Researcher: The target is a periplasmic heavy metal sensor from an Ignavibacteria bacterium.

Target sequence: MKALLSFVVFLFAVNQINAQPWEMRENQRKKLEEFKKIKLIEVLDLSEEESTRFFALYNEHQKKVQNIQRERDKVIDQLERLTKDESSFQPKKFEELEARLNSLEQELFRNRLEFHSSIKNVLPPYKVAKYYVFEREFMREVNKLLMMRRGRPAPEE

Starting minibinder: MSESTIFDKLLELLKLAFEGESEEKIERVLSTMTDDEFDQAIEDLIPFLASGDYDEEEIAEFISELA

This is the structural model for those sequences.
């Protein structure tokens, strides 16, 4: 697990160092965010006022998520160091790190619930419901592209 | 093909998929990409998904499908 989430983020940054990869990665991330925000506006039929208020909450929420995930990555890094050699393993330190991981997961869940509650103050119930549907659809469509790519037959002629 | 062009194709694929376009149309764009190009585009997408409002199990399942 550590290699997929934490290492993908770090390896991706390292892999992109060649020709100003930092700026290209930030530009790519901004393009994805803009694409997602455009789709949110379209699917939820957001007015200008709704967009301004919703995205203020959305951006604050995303920032909190990123901060929590960064803290989780630090804990995973410590676990990696703790597990390099069984003979030097410290069970008490592991218990502390495990408790920290559990606390961070609870914080992520709470932050998500707080965000969902806050958008009820700026969107009517119908659009809040559509936001829930959109988030699942966005991930589903990404998975569909991956599955279509993996299901492509190799050229055999 | 440049990284910018590869990423623009990923955005086109996302648009086609999200708008419910036919699989034939999506496959046509996919066919303009090599396996390495598609893998690179997906790798660029992973950090974006990890920073989003998706739980860890959804992301882990997605990443396991990449293997």
């Amino acid at each position: 697990m550590k290699a997929l989430l934490s290492f993908v983020v770090f390896l991706f940054a390292v892999n992109q160092i060649n020709a100003q990869p930092w700026e290209m990665r930030e530009n790519q991330r901004k393009k994805l965010e803009e694409f997602k925000k455009i789709k949110l506006i379209e699917v939820l039929d957001l007015s200008e006022e709704e967009s301004t208020r919703f995205f203020a909450l959305y951006n604050e929420h995303q920032k909190k998520v990123q901060n929590i995930q960064r803290e989780r990555d630090k804990v995973i890094d410590q676990l990696e160091r703790l597990t390099k050699d069984e003979s030097s393993f410290q069970p008490k330190k592991f218990e502390e790190l495990e408790a920290r991981l559990n606390s961070l997961e609870q914080e992520l869940f709470r932050n998500r619930l707080e965000f969902h509650s806050s958008i009820k103050n700026v969107l009517p119930p119908y659009k809040v419901a559509k936001y829930y549907v959109f988030e699942r659809e966005f991930m589903r469509e990404v998975n569909k592209l991956l599955m279509m790519r993996r299901g492509r037959p190799a050229p055999e002629e | 093909m440049s990284e910018s062009t590869i990423f623009d194709k990923l955005l086109e694929l996302l648009k086609l998929a999200f708008e419910g376009e036919s699989e034939e149309k999506i496959e046509r764009v996919l066919s303009t990409m090599t396996d390495d190009e598609f893998d690179q585009a997906i790798e660029d997408l992973i950090p974006f998904l990890a920073s989003g409002d998706y739980d860890e199990e959804e992301i882990a399942e997605f990443i396991s499908e990449l293997a």

All structures and binding effects discussed here are computed, not measured.

What does mutating binder leucine 14 to valine do?

Modeller: The variant underperforms in silico. Leu14, on helix 1, lies against target Phe35, Val142 and Leu145. The shorter valine may fill this hydrophobic patch less well, although the variant has no reliable placement to confirm that.

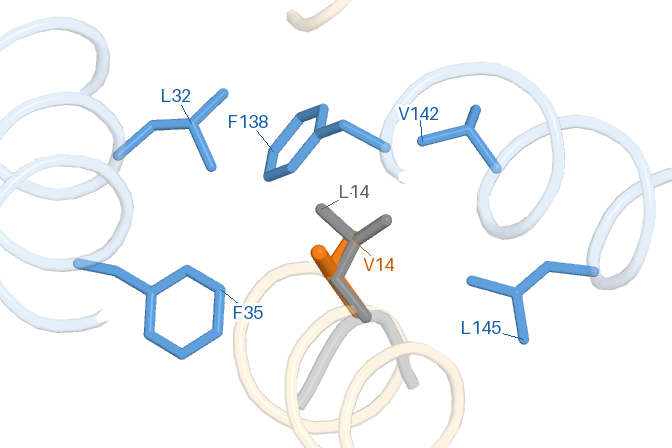
Leucine 14 to valine, with the old side chain gray, the new one orange, and target residues including Phe35, Val142 and Leu145 blue. Throughout, dashed lines are the polar contacts of just the one model drawn; the text counts only contacts that most of the models share.

Researcher: What about aspartate 8 to serine with alanine 50 to glycine?

Modeller: The predicted effect is negative. Binder Asp8 forms a salt bridge with target Lys31, and Ala50's backbone hydrogen-bonds to target Gln69. The new complex is uncertain; either the lost charge or glycine loosening helix 3 could be responsible.

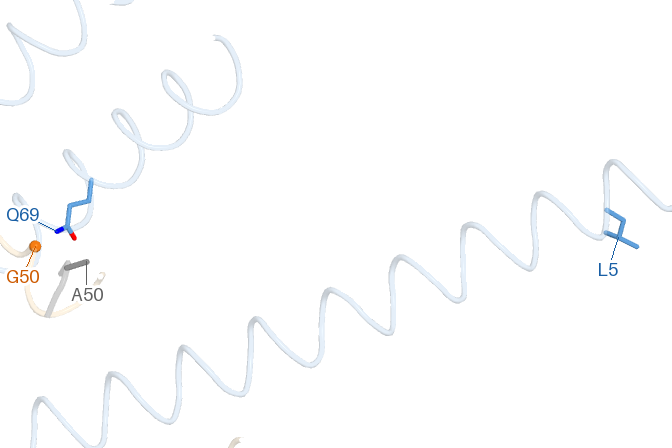
Alanine 50 to glycine, with target Leu5 and Gln69.

Researcher: And glutamate 43 to isoleucine with serine 51 to leucine?

Modeller: The prediction is essentially unchanged, so the starting sequence remains the working design. Binder Ile43 only grazes target Arg25, where glutamate had no stable partner. Leu51 rests on target Val65 more firmly than serine did, but contacts elsewhere are both gained and lost.

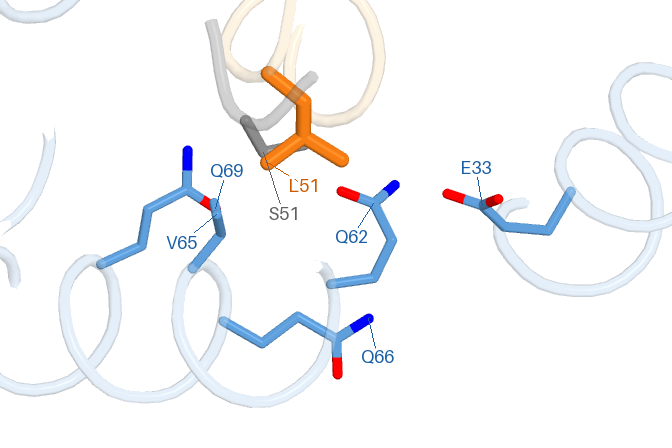
Serine 51 to leucine, with target Gln62, Val65, Gln66 and Gln69.

Researcher: How do phenylalanine 7 to histidine and alanine 17 to histidine fare?

Modeller: Together they underperform severely in silico. On helix 1, Phe7 meets target Gln28, Lys31 and Leu32, while Ala17 meets target Glu141. Histidine may be too polar for the first site or too bulky for the second, but the variant cannot be placed with confidence.

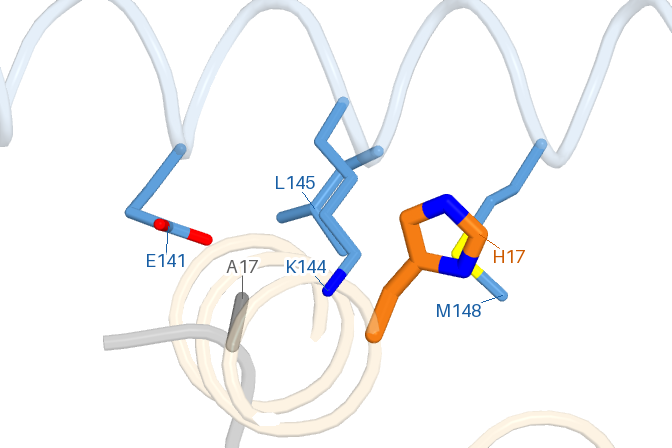
Alanine 17 to histidine, overlaid on the earlier design's pose, with target Glu141, Lys144 and Leu145.

Researcher: What comes of glutamate 19 to aspartate with glutamate 27 to tyrosine?

Modeller: The predicted effect is positive, and both enter the working design. Binder Asp19 keeps the salt bridge to target Lys39, though near the like-charged target Glu42. Tyr27, on helix 2, keeps the contact with target Met148. An aromatic ring plausibly suits methionine better than a carboxylate does, but neither mutation can be credited alone.

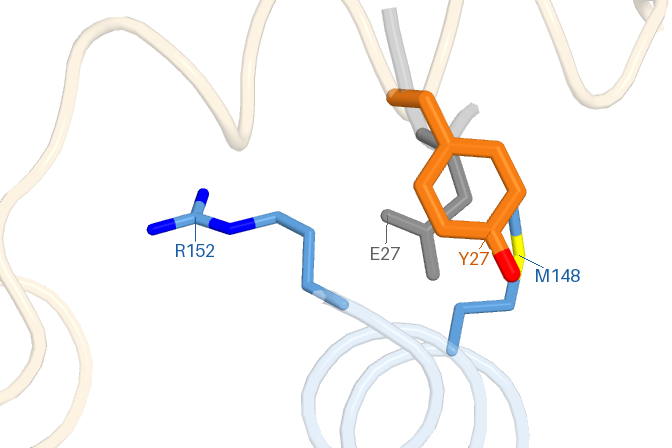
Glutamate 27 to tyrosine, with target Met148 and Arg152.

Researcher: What about tyrosine 27 to aspartate with phenylalanine 38 to leucine?

Modeller: This variant underperforms by a wide margin in silico. Binder Tyr27 covers target Met148, and Phe38, on helix 3, lies against target Leu145, Leu146 and Arg149. Shrinking both probably removes hydrophobic packing, although the new contacts are unresolved.

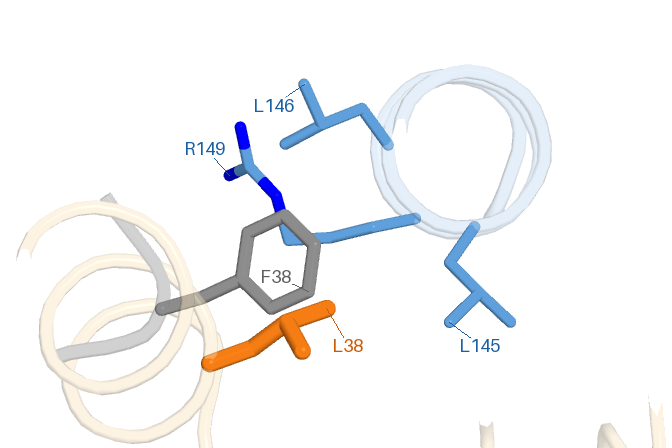
Phenylalanine 38 to leucine, with target Leu145, Leu146 and Arg149.

Researcher: And aspartate 19 to glutamine with leucine 66 to glutamate?

Modeller: The pair has a negative predicted effect. Neutral Gln19 loses the binder's salt bridge to target Lys39. On helix 4, Glu66 trades packing against target Leu146 for a salt bridge to target Arg150, which apparently does not repay the losses.

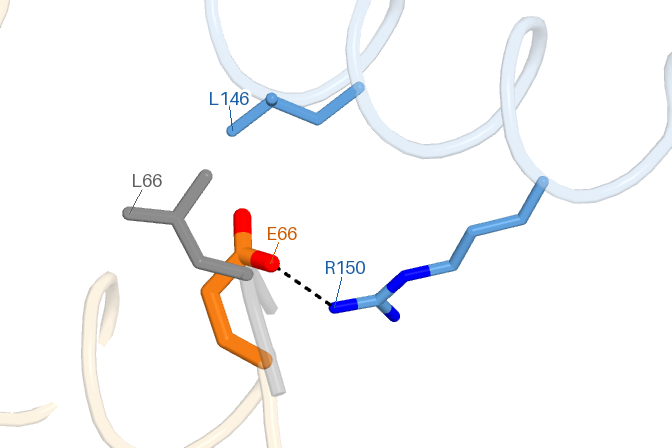
Leucine 66 to glutamate, with target Leu146 and Arg150.

Researcher: What happens with glutamate 3 to tyrosine and phenylalanine 7 to serine?

Modeller: In silico, they underperform. Binder Tyr3 settles against target Met24 and Gln28, where glutamate made only glancing contacts. Ser7 keeps target Gln28 but loses Lys31 and Leu32, suggesting that a ring at binder position 3 cannot replace one at 7.

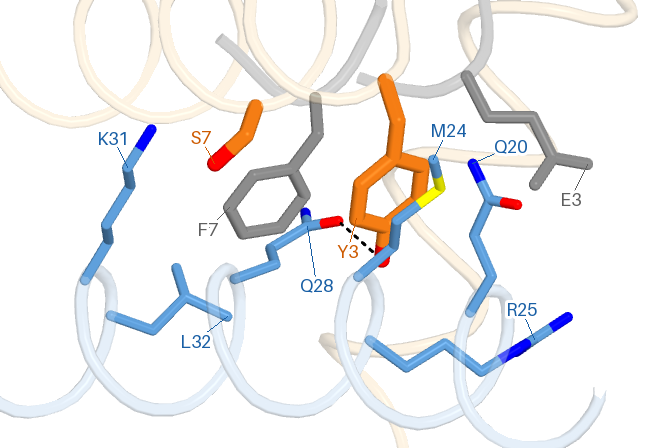
Phenylalanine 7 to serine and glutamate 3 to tyrosine, with target Met24, Gln28, Lys31 and Leu32.

Researcher: How about methionine 33 to histidine with isoleucine 59 to threonine?

Modeller: The predicted effect is strongly negative. Met33, in a binder loop, has a backbone hydrogen bond with target Arg149, and Ile59 merely brushes target Met139. These contacts do not explain so large a drop, and no dependable complex emerges. The more polar replacements might disturb the binder's own fold.

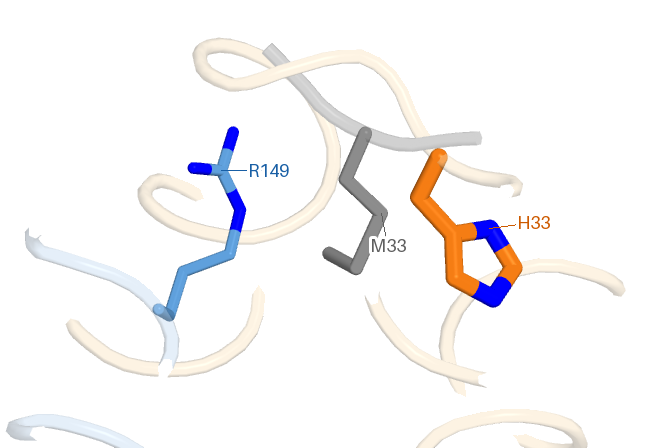
Methionine 33 to histidine, with target Arg149.

Researcher: What does alanine 50 to tyrosine do?

Modeller: It performs about level in silico and is not kept. The backbone hydrogen bond to target Gln69 disappears, and the ring only skims target Val65, Gln69 and Arg72, so its bulk seems to add little.

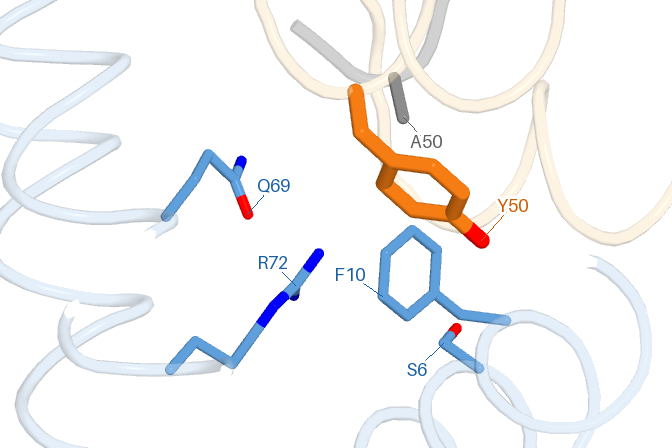
Alanine 50 to tyrosine, with target Phe10, Gln69 and Arg72.

Researcher: And aspartate 53 to leucine with glutamate 65 to alanine?

Modeller: That variant underperforms in silico. The binder's loop residue Asp53 forms a salt bridge with target Arg112 and hydrogen bonds with target His61, His116 and Tyr131, a polar network that leucine cannot sustain. Ala65 also loses a backbone hydrogen bond with target Arg150, so both mutations may contribute.

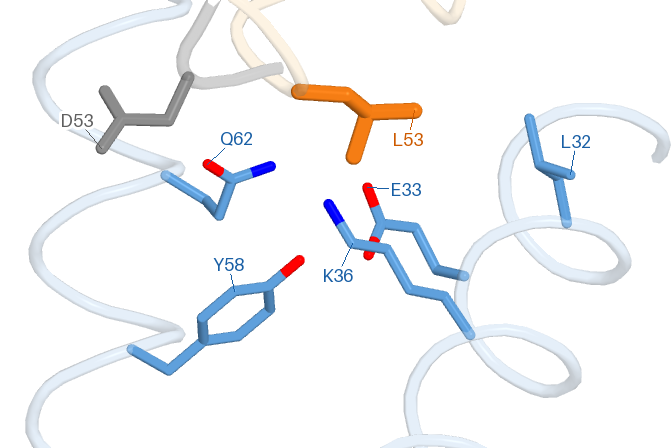
Aspartate 53 to leucine, with the old binder overlaid on the new pose and target Lys36, Tyr58 and Gln62 shown.

Researcher: What about leucine 11 to glycine with aspartate 35 to serine?

Modeller: A large negative effect is predicted. Binder Leu11 leans on target Lys31 and Leu32, and Asp35 pairs with target Arg149. The variant's binding mode is unclear, but glycine removes a nonpolar side chain and may weaken helix 1, while serine removes a complementary charge.

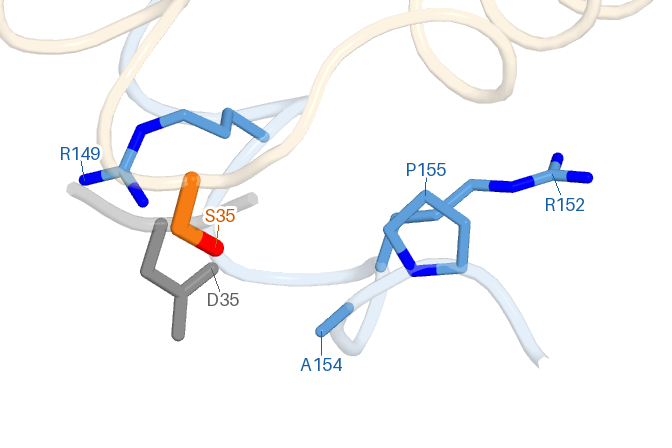
Aspartate 35 to serine, with target Arg149 and Arg152.

Researcher: How does phenylalanine 62 to methionine fare?

Modeller: It outperforms in silico and joins the working design. On helix 4, Met62 retains target Met139 and Val142 while dropping Asn143. Among other shifts, binder Leu14 reaches target Val142 and binder Asp39 pairs with target Arg150, though binder Phe7 and Leu66 lose some packing. A flexible hydrophobic chain may let the helices settle better than the rigid ring does.

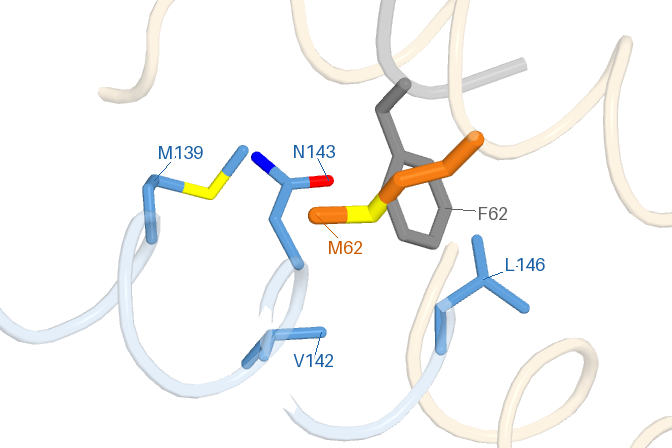
Phenylalanine 62 to methionine, with the old binder overlaid on the new pose and target Met139, Val142, Asn143 and Leu146 shown.

Researcher: And phenylalanine 18 to leucine with proline 47 to aspartate?

Modeller: Their predicted effect is positive, so both are carried forward. Binder Leu18 holds target Phe35, Lys39, Phe138 and Glu141, giving up Phe134 and Glu137. Asp47 gains a salt bridge to target Arg25, where proline had no lasting contact. Removing proline may also steady helix 3, but the two mutations' contributions cannot be separated.

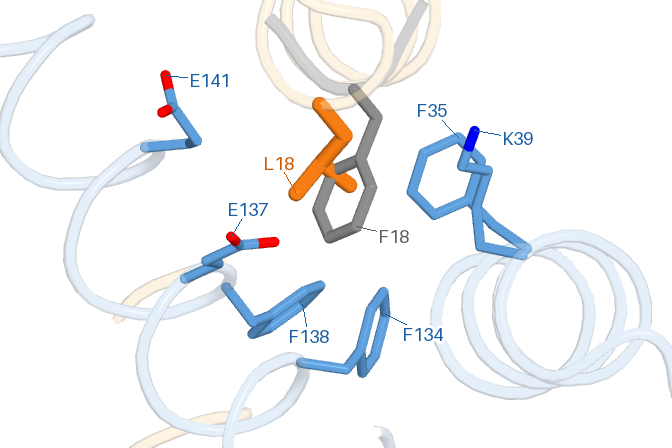
Phenylalanine 18 to leucine, with target Phe35, Lys39, Phe138 and Glu141.

Researcher: What comes of phenylalanine 48 to leucine with serine 51 to aspartate?

Modeller: The predicted effect is roughly neutral, and neither is kept. Binder Leu48 retains target Arg29 and Leu32 but shifts from Glu33 toward Arg25 and Gln28. Asp51 replaces a hydrogen bond to target Arg29 with salt bridges to both arginines. These gains may be offset by losses, including binder Phe7's contact with target Leu32.

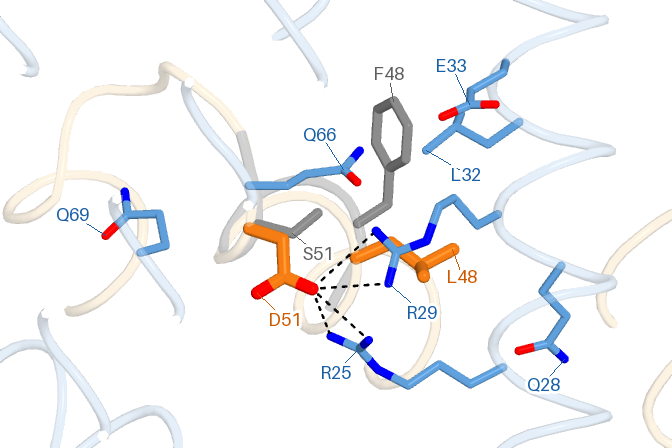
Phenylalanine 48 to leucine and serine 51 to aspartate, with target Arg25, Arg29 and Leu32.

Researcher: What about alanine 17 to arginine with aspartate 53 to glycine?

Modeller: The combination underperforms in silico. Binder Arg17 adds a salt bridge to alanine's contact with target Glu141, but brings positive charge close to target Lys144. Gly53 loses the salt bridge to target Arg112 and firm contact with target Val65 and Leu108. Either could account for the decline.

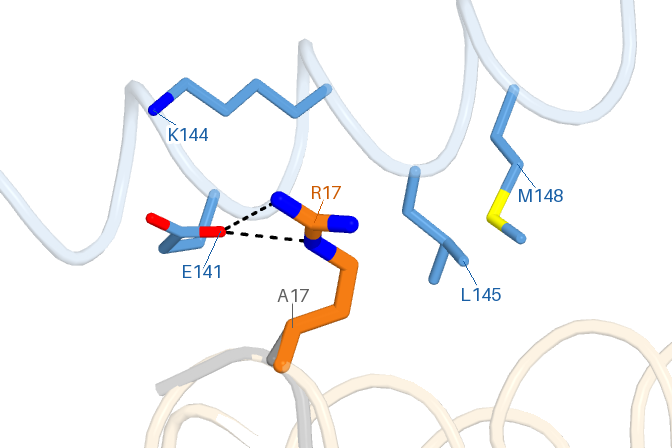
Alanine 17 to arginine, with target Glu141, Lys144 and Leu145.

Researcher: Which design is best overall?

Modeller: The one combining glutamate 19 to aspartate, glutamate 27 to tyrosine, phenylalanine 62 to methionine, phenylalanine 18 to leucine and proline 47 to aspartate. It far outperforms the start in silico, with a confidently predicted interface.

Final sequence: MSESTIFDKLLELLKLALDGESEEKIYRVLSTMTDDEFDQAIEDLIDFLASGDYDEEEIAEMISELA

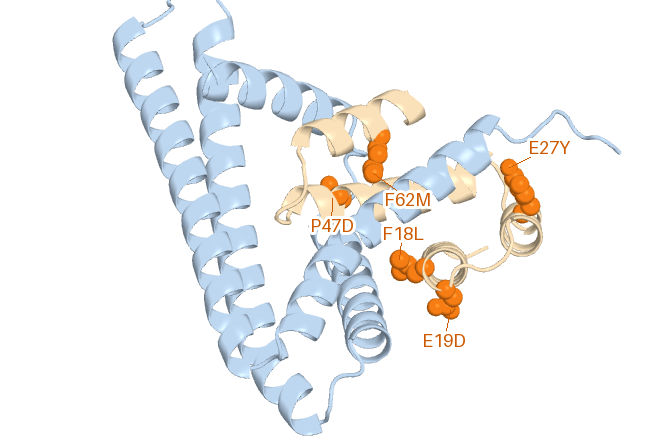
The final complex, with the target pale blue, the binder pale orange and side chains that differ from the start as orange spheres.

Researcher: What does this target want from a binder?

Modeller: The predictions favor hydrophobic coverage of the target's helices at Leu32, Phe35, Phe138, Met139, Val142, Leu145, Leu146 and Met148. The binder supplies this with rings at 7, 27 and 38, leucines at 11, 14, 18, 45, 49 and 66, and methionine at 62. Single mutations support leucine over valine at 14 and methionine over phenylalanine at 62; the rest is inferred from paired mutations or contacts.

Around that core, they favor acidic binder residues at 8, 19, 47 and 53, facing target Lys31, Lys39, Arg25 and Arg112 respectively, and at 35, near target Arg149. Extra bulk at binder positions 50 and 51 brings no evident gain. The predictions argue against smaller or more polar residues at 7, 11, 14 and 38, bulky ones at 17, polar replacements at 33 and 59 together, and removing the charge at 19 or 53.